Heavy-chain changes in an antibody Fv against a Lactobacillales transcription regulator

A loop asparagine, just where a helix gives way to a strand, sat in the middle of the site on the target, a transcription regulator from Lactobacillales. All structures and outcomes here came from a structural model, so they are plausible predictions that no experiment has checked.

Target sequence, possibly one domain of the protein: MNQQKRLLKIMEELKKKKSLSLRDIIELTNSSRDTARRDTIKLSDNNLVVRNYGGISLVNSFNKIDGYLDRTNNMTQIKKN

Starting Fv: VH: QVQLVQSGAEVKKPGSSVKVSCKASGGTLAILIISWVRQAPGQGLEWMGWILSVLGSPNYAQKFQGRVIITADESSNTAYMELNSLKSEDTAVYYCAKAQNLSDDEYPKEKVVALLIWGQGTMVTVSS VL: DIVLTQTPLSLPVSLGDQASISCRSSQSLVNSNGNNALHWYLQKPGQSPKLLIYKASNRLSGVPDRFSGSGSGTDFTLKISRVEAEDLGVYFCSQSLQGPIFTFGAGTKLELK

Co-folded model of the target and the binder:
């Protein structure tokens, strides 16, 4: 699976879960830890994800994106990653 | 490297609509933040809205709410901006641009984004 | 909305001059991380805008060090230590305090006397 396909798959899962650990990304993309880490950096550079020590999450700070995410996520329970 | 190439110039009559395309290469458009910005002749820059299509619906600047439709087509890797009910004051160059996170913090809670990659612009002229 | 006021709107210079452009924001642009969400673009005649300075003072790779940005909160300055012909055009400040939601200053035209 090339990088662009991995990045899209990660974003589709992140839309559902709001946060993903590095382990979740490794399992999702069937990749090495180094590959998953590079993928998280790429998403952080080009997208609305933020990196944290254990993975990535969607940004909560943008007013319009927060409103948009709230509309899509109002029907979604907050779960552990 | 991501590149953005826009459709050609258009001449439109008042009351009609225009749809400008923005094709991405060097990246998957669905996971990029694409903004639309316009510039009337001799004037400044005016932000119109943005889309991150993997996450769903676009977001619009309040001024353009109700007249602008921003969409993306994953299969063609192309974003679109449609502006309806054109008036002469809509004569402008329309740009698409890719936002880039420019926070240098290793683990920021908030991003700092700016418009790093710009399309070449599409002149839309509205005249009777 | 956040209003950015640029001064001057027109800045005539001779090549080799120092140039200084001000951008004032209607509210603080410091985000929760302590970053100033204020950026500078140059638009040369017939071209798309290009990012020069991000987060008030950081030069984008490839931008000459004669460009420097300073300021914090509501008051920001772009300086060009020795103006060259390639620096001519319109300079815009822009804010992104609320992520991909932008506003722009009206622009400052740097032009030859």
């Amino acid at each position: 699976m090339n990088q662009q396909k991995r990045l899209l798959k990660i974003m589709e899962e992140l839309k559902k879960k709001k946060s993903l650990s590095l382990r979740d990304i490794i399992e999702l993309t069937n990749s090495s830890r180094d590959t998953a880490r590079r993928d998280t950096i790429k998403l952080s550079d080009n997208n609305l994800v933020v990196r944290n020590y254990g993975g990535i999450s969607l940004v909560n700070s943008f007013n319009k994106i927060d409103g948009y995410l709230d509309r899509t996520n109002n029907m979604t329970q907050i779960k552990k990653n | 490297q991501v590149q953005l190439v826009q459709s050609g110039a258009e001449v439109k009559k008042p009351g009609s609509s225009v749809k400008v395309s923005c094709k991405a290469s060097g990246g998957t458009l669905a996971i990029l933040i694409i903004s639309w910005v316009r510039q009337a002749p001799g004037q400044g820059l005016e932000w119109m809205g943005w889309i991150l299509s993997v996450l769903g619906s676009p977001n619009y600047a309040q001024k353009f709410q109700g007249r602008v439709i921003i969409t993306a087509d994953e299969s063609s890797n192309t974003a679109y901006m449609e502006l309806n009910s054109l008036k002469s004051e809509d004569t402008a160059v329309y740009y698409c641009a890719k936002a880039q996170n420019l926070s240098d913090d290793e683990y920021p809670k908030e991003k700092v984004v700016a418009l790093l990659i710009w399309g070449q612009g599409t002149m839309v002229t509205v005249s009777s | 909305d956040i209003v950015l006021t640029q001064t001057p709107l027109s800045l005539p210079v001779s090549l080799g001059d120092q140039a200084s452009i001000s951008c004032r924001s209607s509210q603080s642009l410091v985000n929760s991380n302590g970053n100033n969400a204020l950026h500078w673009y140059l638009q040369k005649p017939g071209q798309s805008p290009k990012l020069l300075i991000y987060k008030a003072s950081n030069r984008l790779s490839g931008v000459p060090d004669r460009f420097s940005g300073s300021g914090s909160g509501t008051d920001f300055t772009l300086k060009i230590s020795r103006v060259e012909a390639e620096d001519l055009g319109v300079y815009f400040c822009s804010q992104s305090l609320q992520g991909p939601i932008f506003t722009f200053g009206a622009g400052t035209k740097l032009e030859l006397k």

Numbering ran sequentially along each chain, without an antibody scheme. At the start, heavy-chain Ile31, Ile33 and Leu52 met that asparagine, target Asn47, while CDR-H3 reached from target Ser44 to Tyr53. Light-chain Pro100 and Ile101 rested on target Phe62 and Lys64, respectively. Each mutant was compared with the baseline, the best design up to then.

The first mutant combined heavy-chain D104T and K111N in CDR-H3. Asp104 had no lasting contact, while Lys111 hydrogen-bonded to the backbone of target Ser44 and Val49 and lay against Leu48, Val50 and Val59. The pair was predicted to bind better and became the baseline. Asn111 kept only the Val49 bond, and Thr104 stayed free of the target. A short amide may have suited this backbone better than a long, charged side chain, though this mutant alone could not separate the changes.

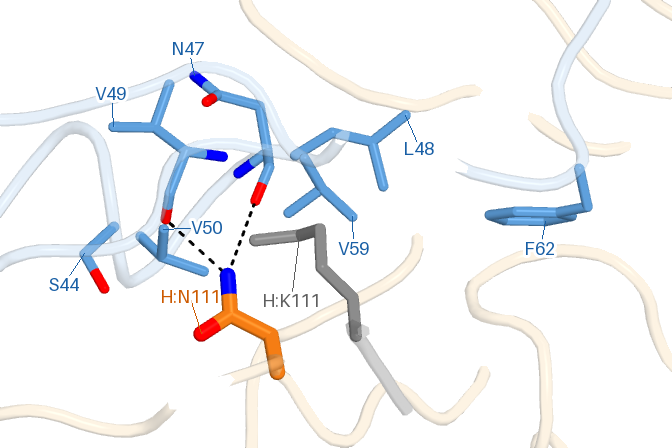
Heavy-chain K111N, with the old side chain gray, the new one orange, and target residues including Ser44, Asn47 and Val49 blue. These views use one predicted model apiece and draw its polar contacts as dashes; the text goes by what most predictions agree on, which may be fewer bonds.

Next came heavy-chain S57H in CDR-H2 with N111G. Ser57 had grazed target Tyr68, and Asn111 had held the target Val49 backbone. This mutant came out far behind in the prediction. The pose moved, His57 found no partner, and Gly111 only brushed target Asn47 and Val50. Losing the amide's hydrogen bond was a plausible cause, but the histidine could have contributed.

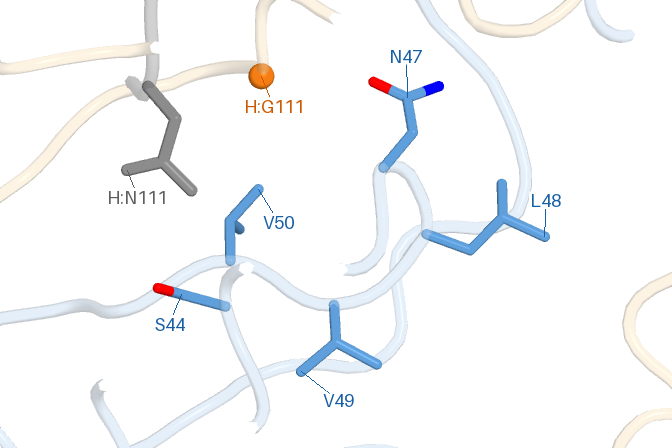
Heavy-chain N111G beside target Asn47, Val49 and Val50.

Heavy-chain A99V replaced a CDR-H3 alanine that had no stable contact with the target. It was predicted to bind far better and was carried forward. Val99 lightly touched target Asp45, Asn46 and Asn47, and the Fv settled differently. Heavy-chain Ile31 traded target Leu8 and Met11 for Leu48 and a backbone hydrogen bond to Asn46. Heavy-chain Ile33 reached target Phe62, while heavy-chain Trp50 left Leu48. The benefit probably owed more to this rearrangement than to the valine's own faint contacts.

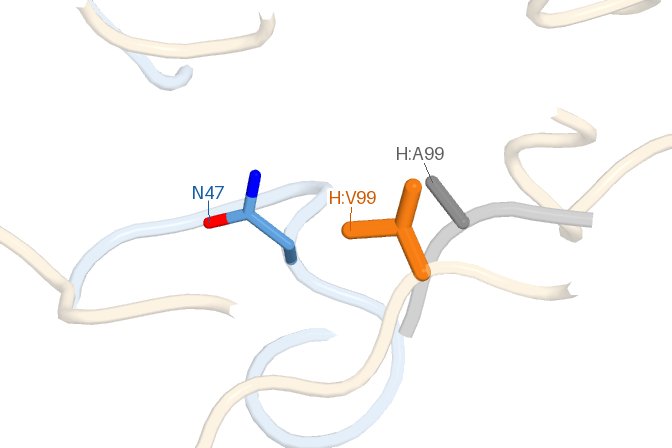
Heavy-chain A99V next to target Asn47.

In the new baseline, heavy-chain Val113 of CDR-H3 rested on target Asn47. Changing it alone, as V113F, left the mutant far behind in the prediction. Phe113 lay on target Leu48 instead, and the shifted pose lost the hydrogen bonds from heavy-chain Ile31 and Asn101 to target Asn46 and Ser44. The ring was probably too bulky for the space beside Asn47.

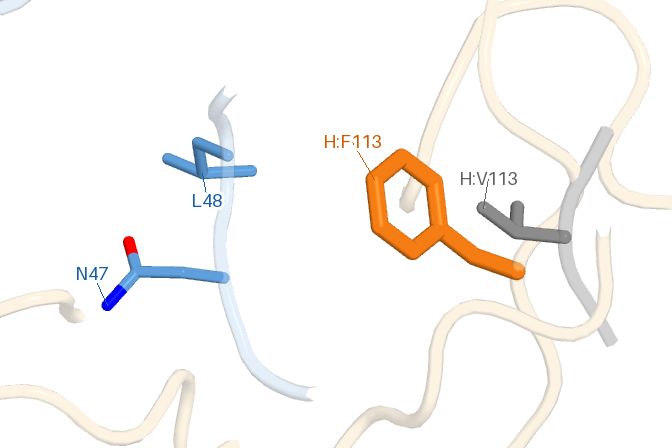
Heavy-chain V113F with target Asn47 and Leu48.

Heavy-chain N111K restored the original lysine, replacing an asparagine that now hydrogen-bonded to target Asn47 as well as the Val49 backbone. Predicted binding was far worse. Lys111 bonded to the backbone of target Ser44, Asn47 and Val49, but the pose changed and heavy-chain Ile31 lost its hold on target Asn46 and Leu48. The longer side chain seemed to make its bonds at the expense of the surrounding fit.

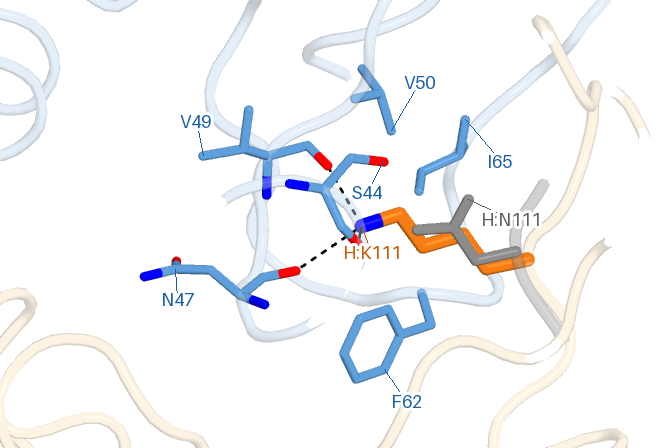
Heavy-chain N111K near target Ser44, Asn47 and Val49, with the old binder laid onto the new pose.

Heavy-chain E106K and V113K put lysines into CDR-H3, where Glu106 had formed a salt bridge with target Arg37 and Val113 had leaned on target Asn47. The mutant came out far behind in the prediction and could not be placed reliably on the target. Charge repulsion from the arginine or crowding at Asn47 could each have been responsible.

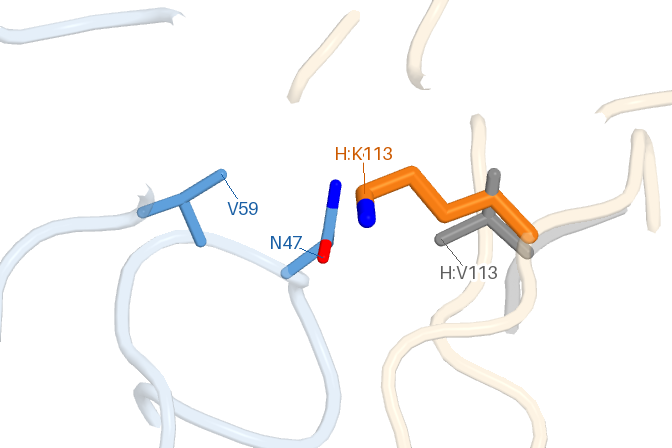
Heavy-chain V113K near target Asn47 and Val59, with the mutant laid onto the baseline pose.

Another mutant paired heavy-chain L32H in CDR-H1 with Y107N in CDR-H3. Leu32 had just reached target Asn46, whereas Tyr107 had lain across target Arg51, Asn52 and Tyr53. It was predicted to bind far worse, with no dependable pose. Removing the broad aromatic surface may have mattered, though its effect could not be told apart from the histidine's.

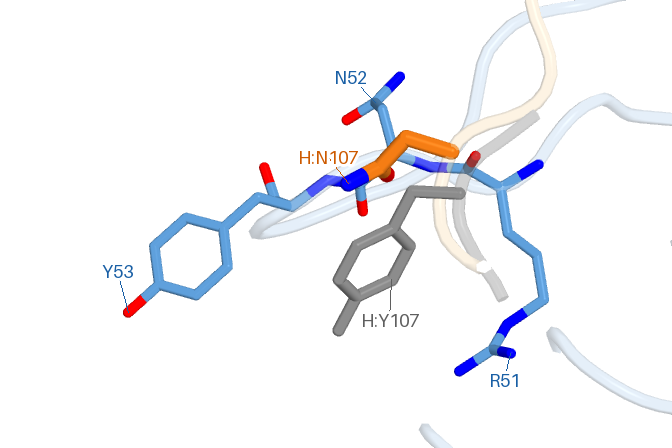
Heavy-chain Y107N against target Arg51, Asn52 and Tyr53, with the mutant laid onto the baseline pose.

Heavy-chain N111L exchanged the amide that bonded to target Asn47 and Val49 for a nonpolar group of similar size. The prediction put it far behind. Leu111 nestled against target Leu48, Val50 and Val59, and its backbone bonded to Ser61, but the pose moved and heavy-chain Ile31 again lost target Asn46. Hydrophobic contact apparently could not replace the amide's hydrogen bonds.

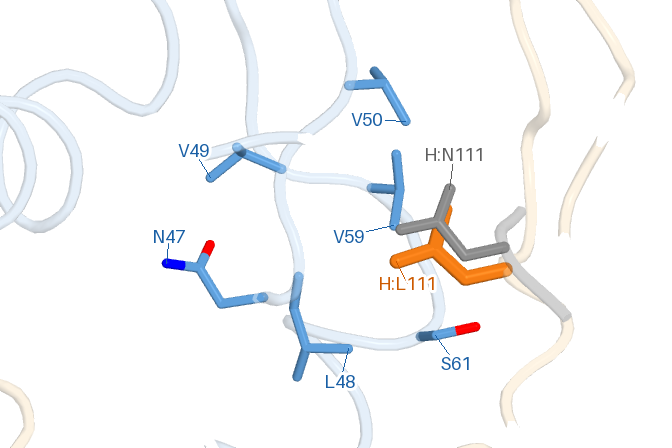
Heavy-chain N111L among target Leu48, Val50, Val59 and Ser61, with the old binder laid onto the new pose.

Heavy-chain Y107Q and N111Q altered both the ring covering target Arg51 to Tyr53 and the amide holding target Asn47 and Val49. Together they were predicted to bind far worse, and the pose was uncertain. Glutamine's extra carbon may have misplaced the amide at position 111, but losing the tyrosine was an equally possible cause.

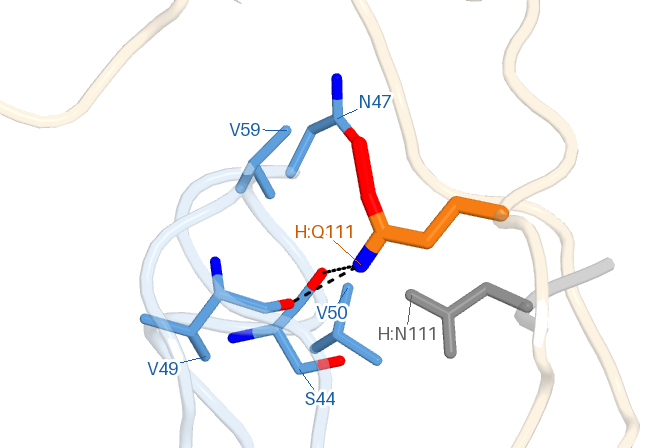
Heavy-chain N111Q near target Ser44, Asn47 and Val49.

With heavy-chain N111R, arginine replaced the asparagine bonded to target Asn47 and Val49. This mutant also came out far behind in the prediction. Arg111 lay against target Leu48 without those bonds, and in the altered pose heavy-chain Leu52 left target Phe62. As with lysine, a long cation seemed a poor match for a spot suited to a compact, neutral amide.

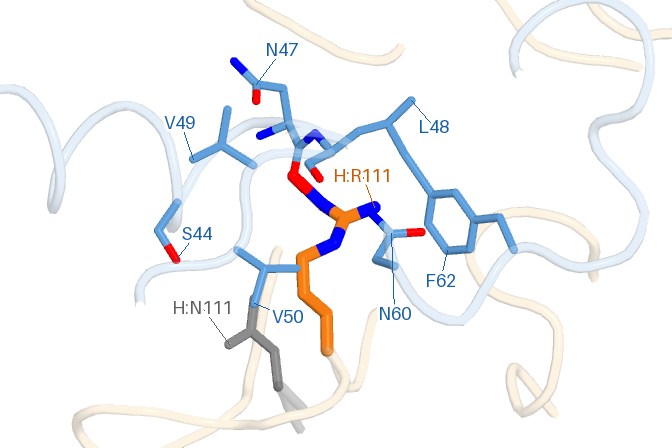
Heavy-chain N111R beside target Asn47, Leu48 and Val49.

In CDR-H2, heavy-chain S57M replaced a serine that by now had no persistent contact. Predicted binding was about the same, and the baseline stood. Met57 did not engage the target either, which probably explained the tolerance.

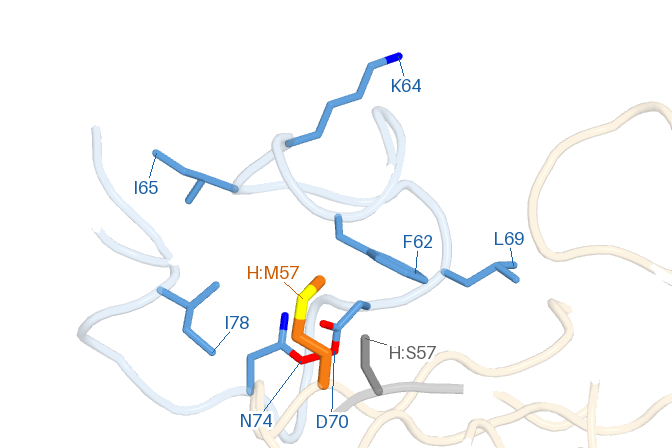
Heavy-chain S57M with target residues including Phe62, Lys64 and Ile65.

Heavy-chain P58T changed the neighbouring CDR-H2 proline, also without a lasting contact. It came out ahead in the prediction and joined the baseline. Thr58 stayed off the target, yet heavy-chain Thr28 gained a backbone hydrogen bond to target Gln4, and heavy-chain Ile31 and Leu55 gained contact with target Leu8 and Met11, respectively. Releasing the proline's backbone constraint may have let the loops settle against this helix, although no direct contact explained the gain.

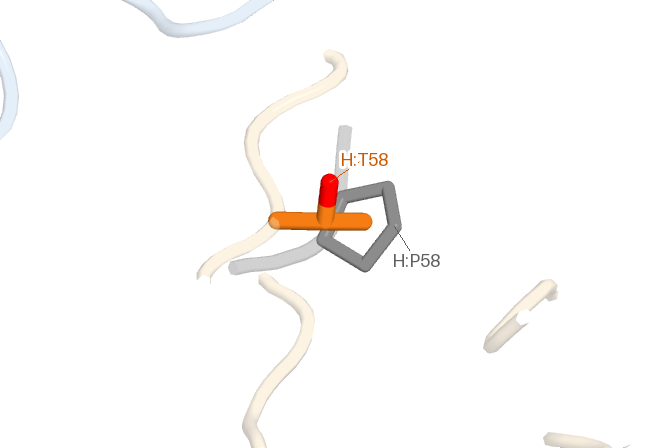
Heavy-chain P58T, with no target residue close enough to draw.

Heavy-chain L55F enlarged a CDR-H2 leucine that sat against target Met11, Lys15 and Phe62. The mutant came out about level in the prediction and was not kept. Phe55 preserved those contacts and added target Leu58, suggesting that the patch had room for a ring but was served well enough by leucine.

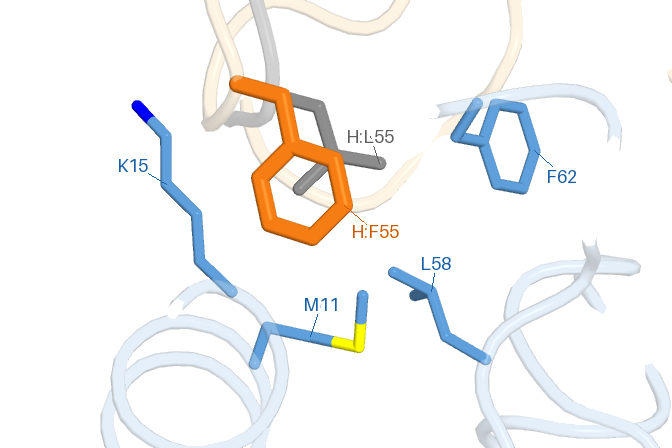
Heavy-chain L55F among target Met11, Lys15, Leu58 and Phe62.

Heavy-chain G56K added a side chain at a CDR-H2 glycine with no regular target partner. Predicted binding hardly changed, so glycine stayed. Lys56 merely skimmed target Lys15, perhaps too loosely for the like charges to matter.

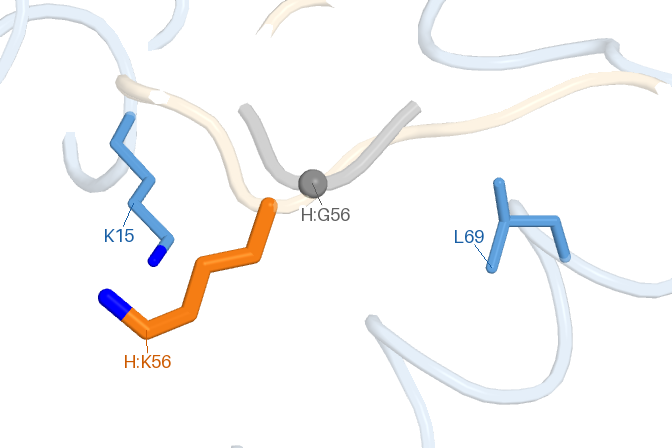
Heavy-chain G56K near target Lys15 and Leu69.

Heavy-chain V54E in CDR-H2 was combined with V113H in CDR-H3. Val54 had touched target Met11 and bonded through its backbone to Lys15, while Val113 had rested on target Asn47. This mutant was predicted to bind far worse and gave no trustworthy pose. A charge against the methionine or a ring beside Asn47 might have disrupted the fit, but neither was tested separately.

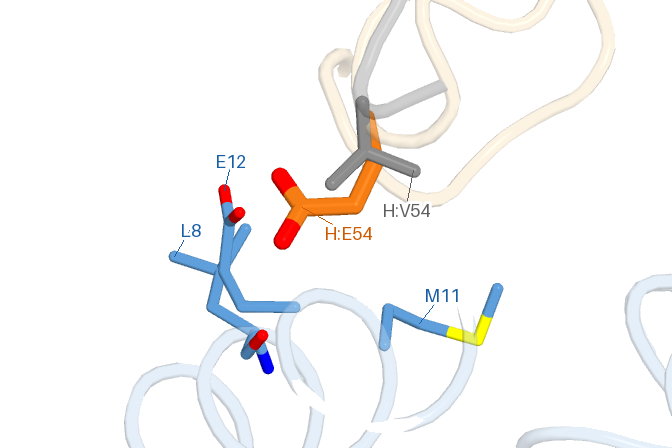
Heavy-chain V54E near target Leu8, Met11 and Glu12, with the mutant laid onto the baseline pose.

The best design carried heavy-chain P58T, A99V, D104T and K111N. It was predicted to bind far better than the starting Fv, with a confidently modelled interface.

Final Fv: VH: QVQLVQSGAEVKKPGSSVKVSCKASGGTLAILIISWVRQAPGQGLEWMGWILSVLGSTNYAQKFQGRVIITADESSNTAYMELNSLKSEDTAVYYCAKVQNLSTDEYPKENVVALLIWGQGTMVTVSS VL: DIVLTQTPLSLPVSLGDQASISCRSSQSLVNSNGNNALHWYLQKPGQSPKLLIYKASNRLSGVPDRFSGSGSGTDFTLKISRVEAEDLGVYFCSQSLQGPIFTFGAGTKLELK

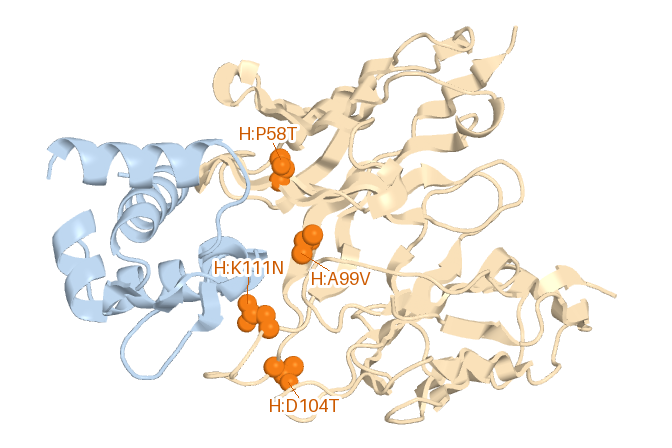
The final complex, with the target pale blue, the binder pale orange and the side chains that differ from the start as orange spheres.

Overall, the predictions favored a close fit around target Ser44 to Val49. Heavy-chain position 111 did best with asparagine, which bonded to target Asn47 and the Val49 backbone and beat lysine, leucine and arginine in single changes. Valine was preferred to alanine at heavy-chain position 99 and to phenylalanine at 113. Heavy-chain Lys98, Gln100 and Asn101, never varied, supplied hydrogen bonds to target Ser44 through Asn46.

Around this polar centre, nonpolar heavy-chain Ile31, Ile33, Trp50, Leu52, Val54 and Leu55 covered target Leu7, Leu8, Met11, Leu48 and Phe62, and heavy-chain Thr28 bonded to target Gln4. Heavy-chain Tyr107 covered target Arg51 to Tyr53, and heavy-chain Glu106 ended in a salt bridge with Arg51, though only paired changes supported keeping that ring and acid. Heavy-chain positions 55 to 57 tolerated the single changes tried, and 58 preferred threonine to proline. The predictions favored avoiding bulky or positively charged replacements beside target Asn47, where new local contacts could come at the cost of the wider fit.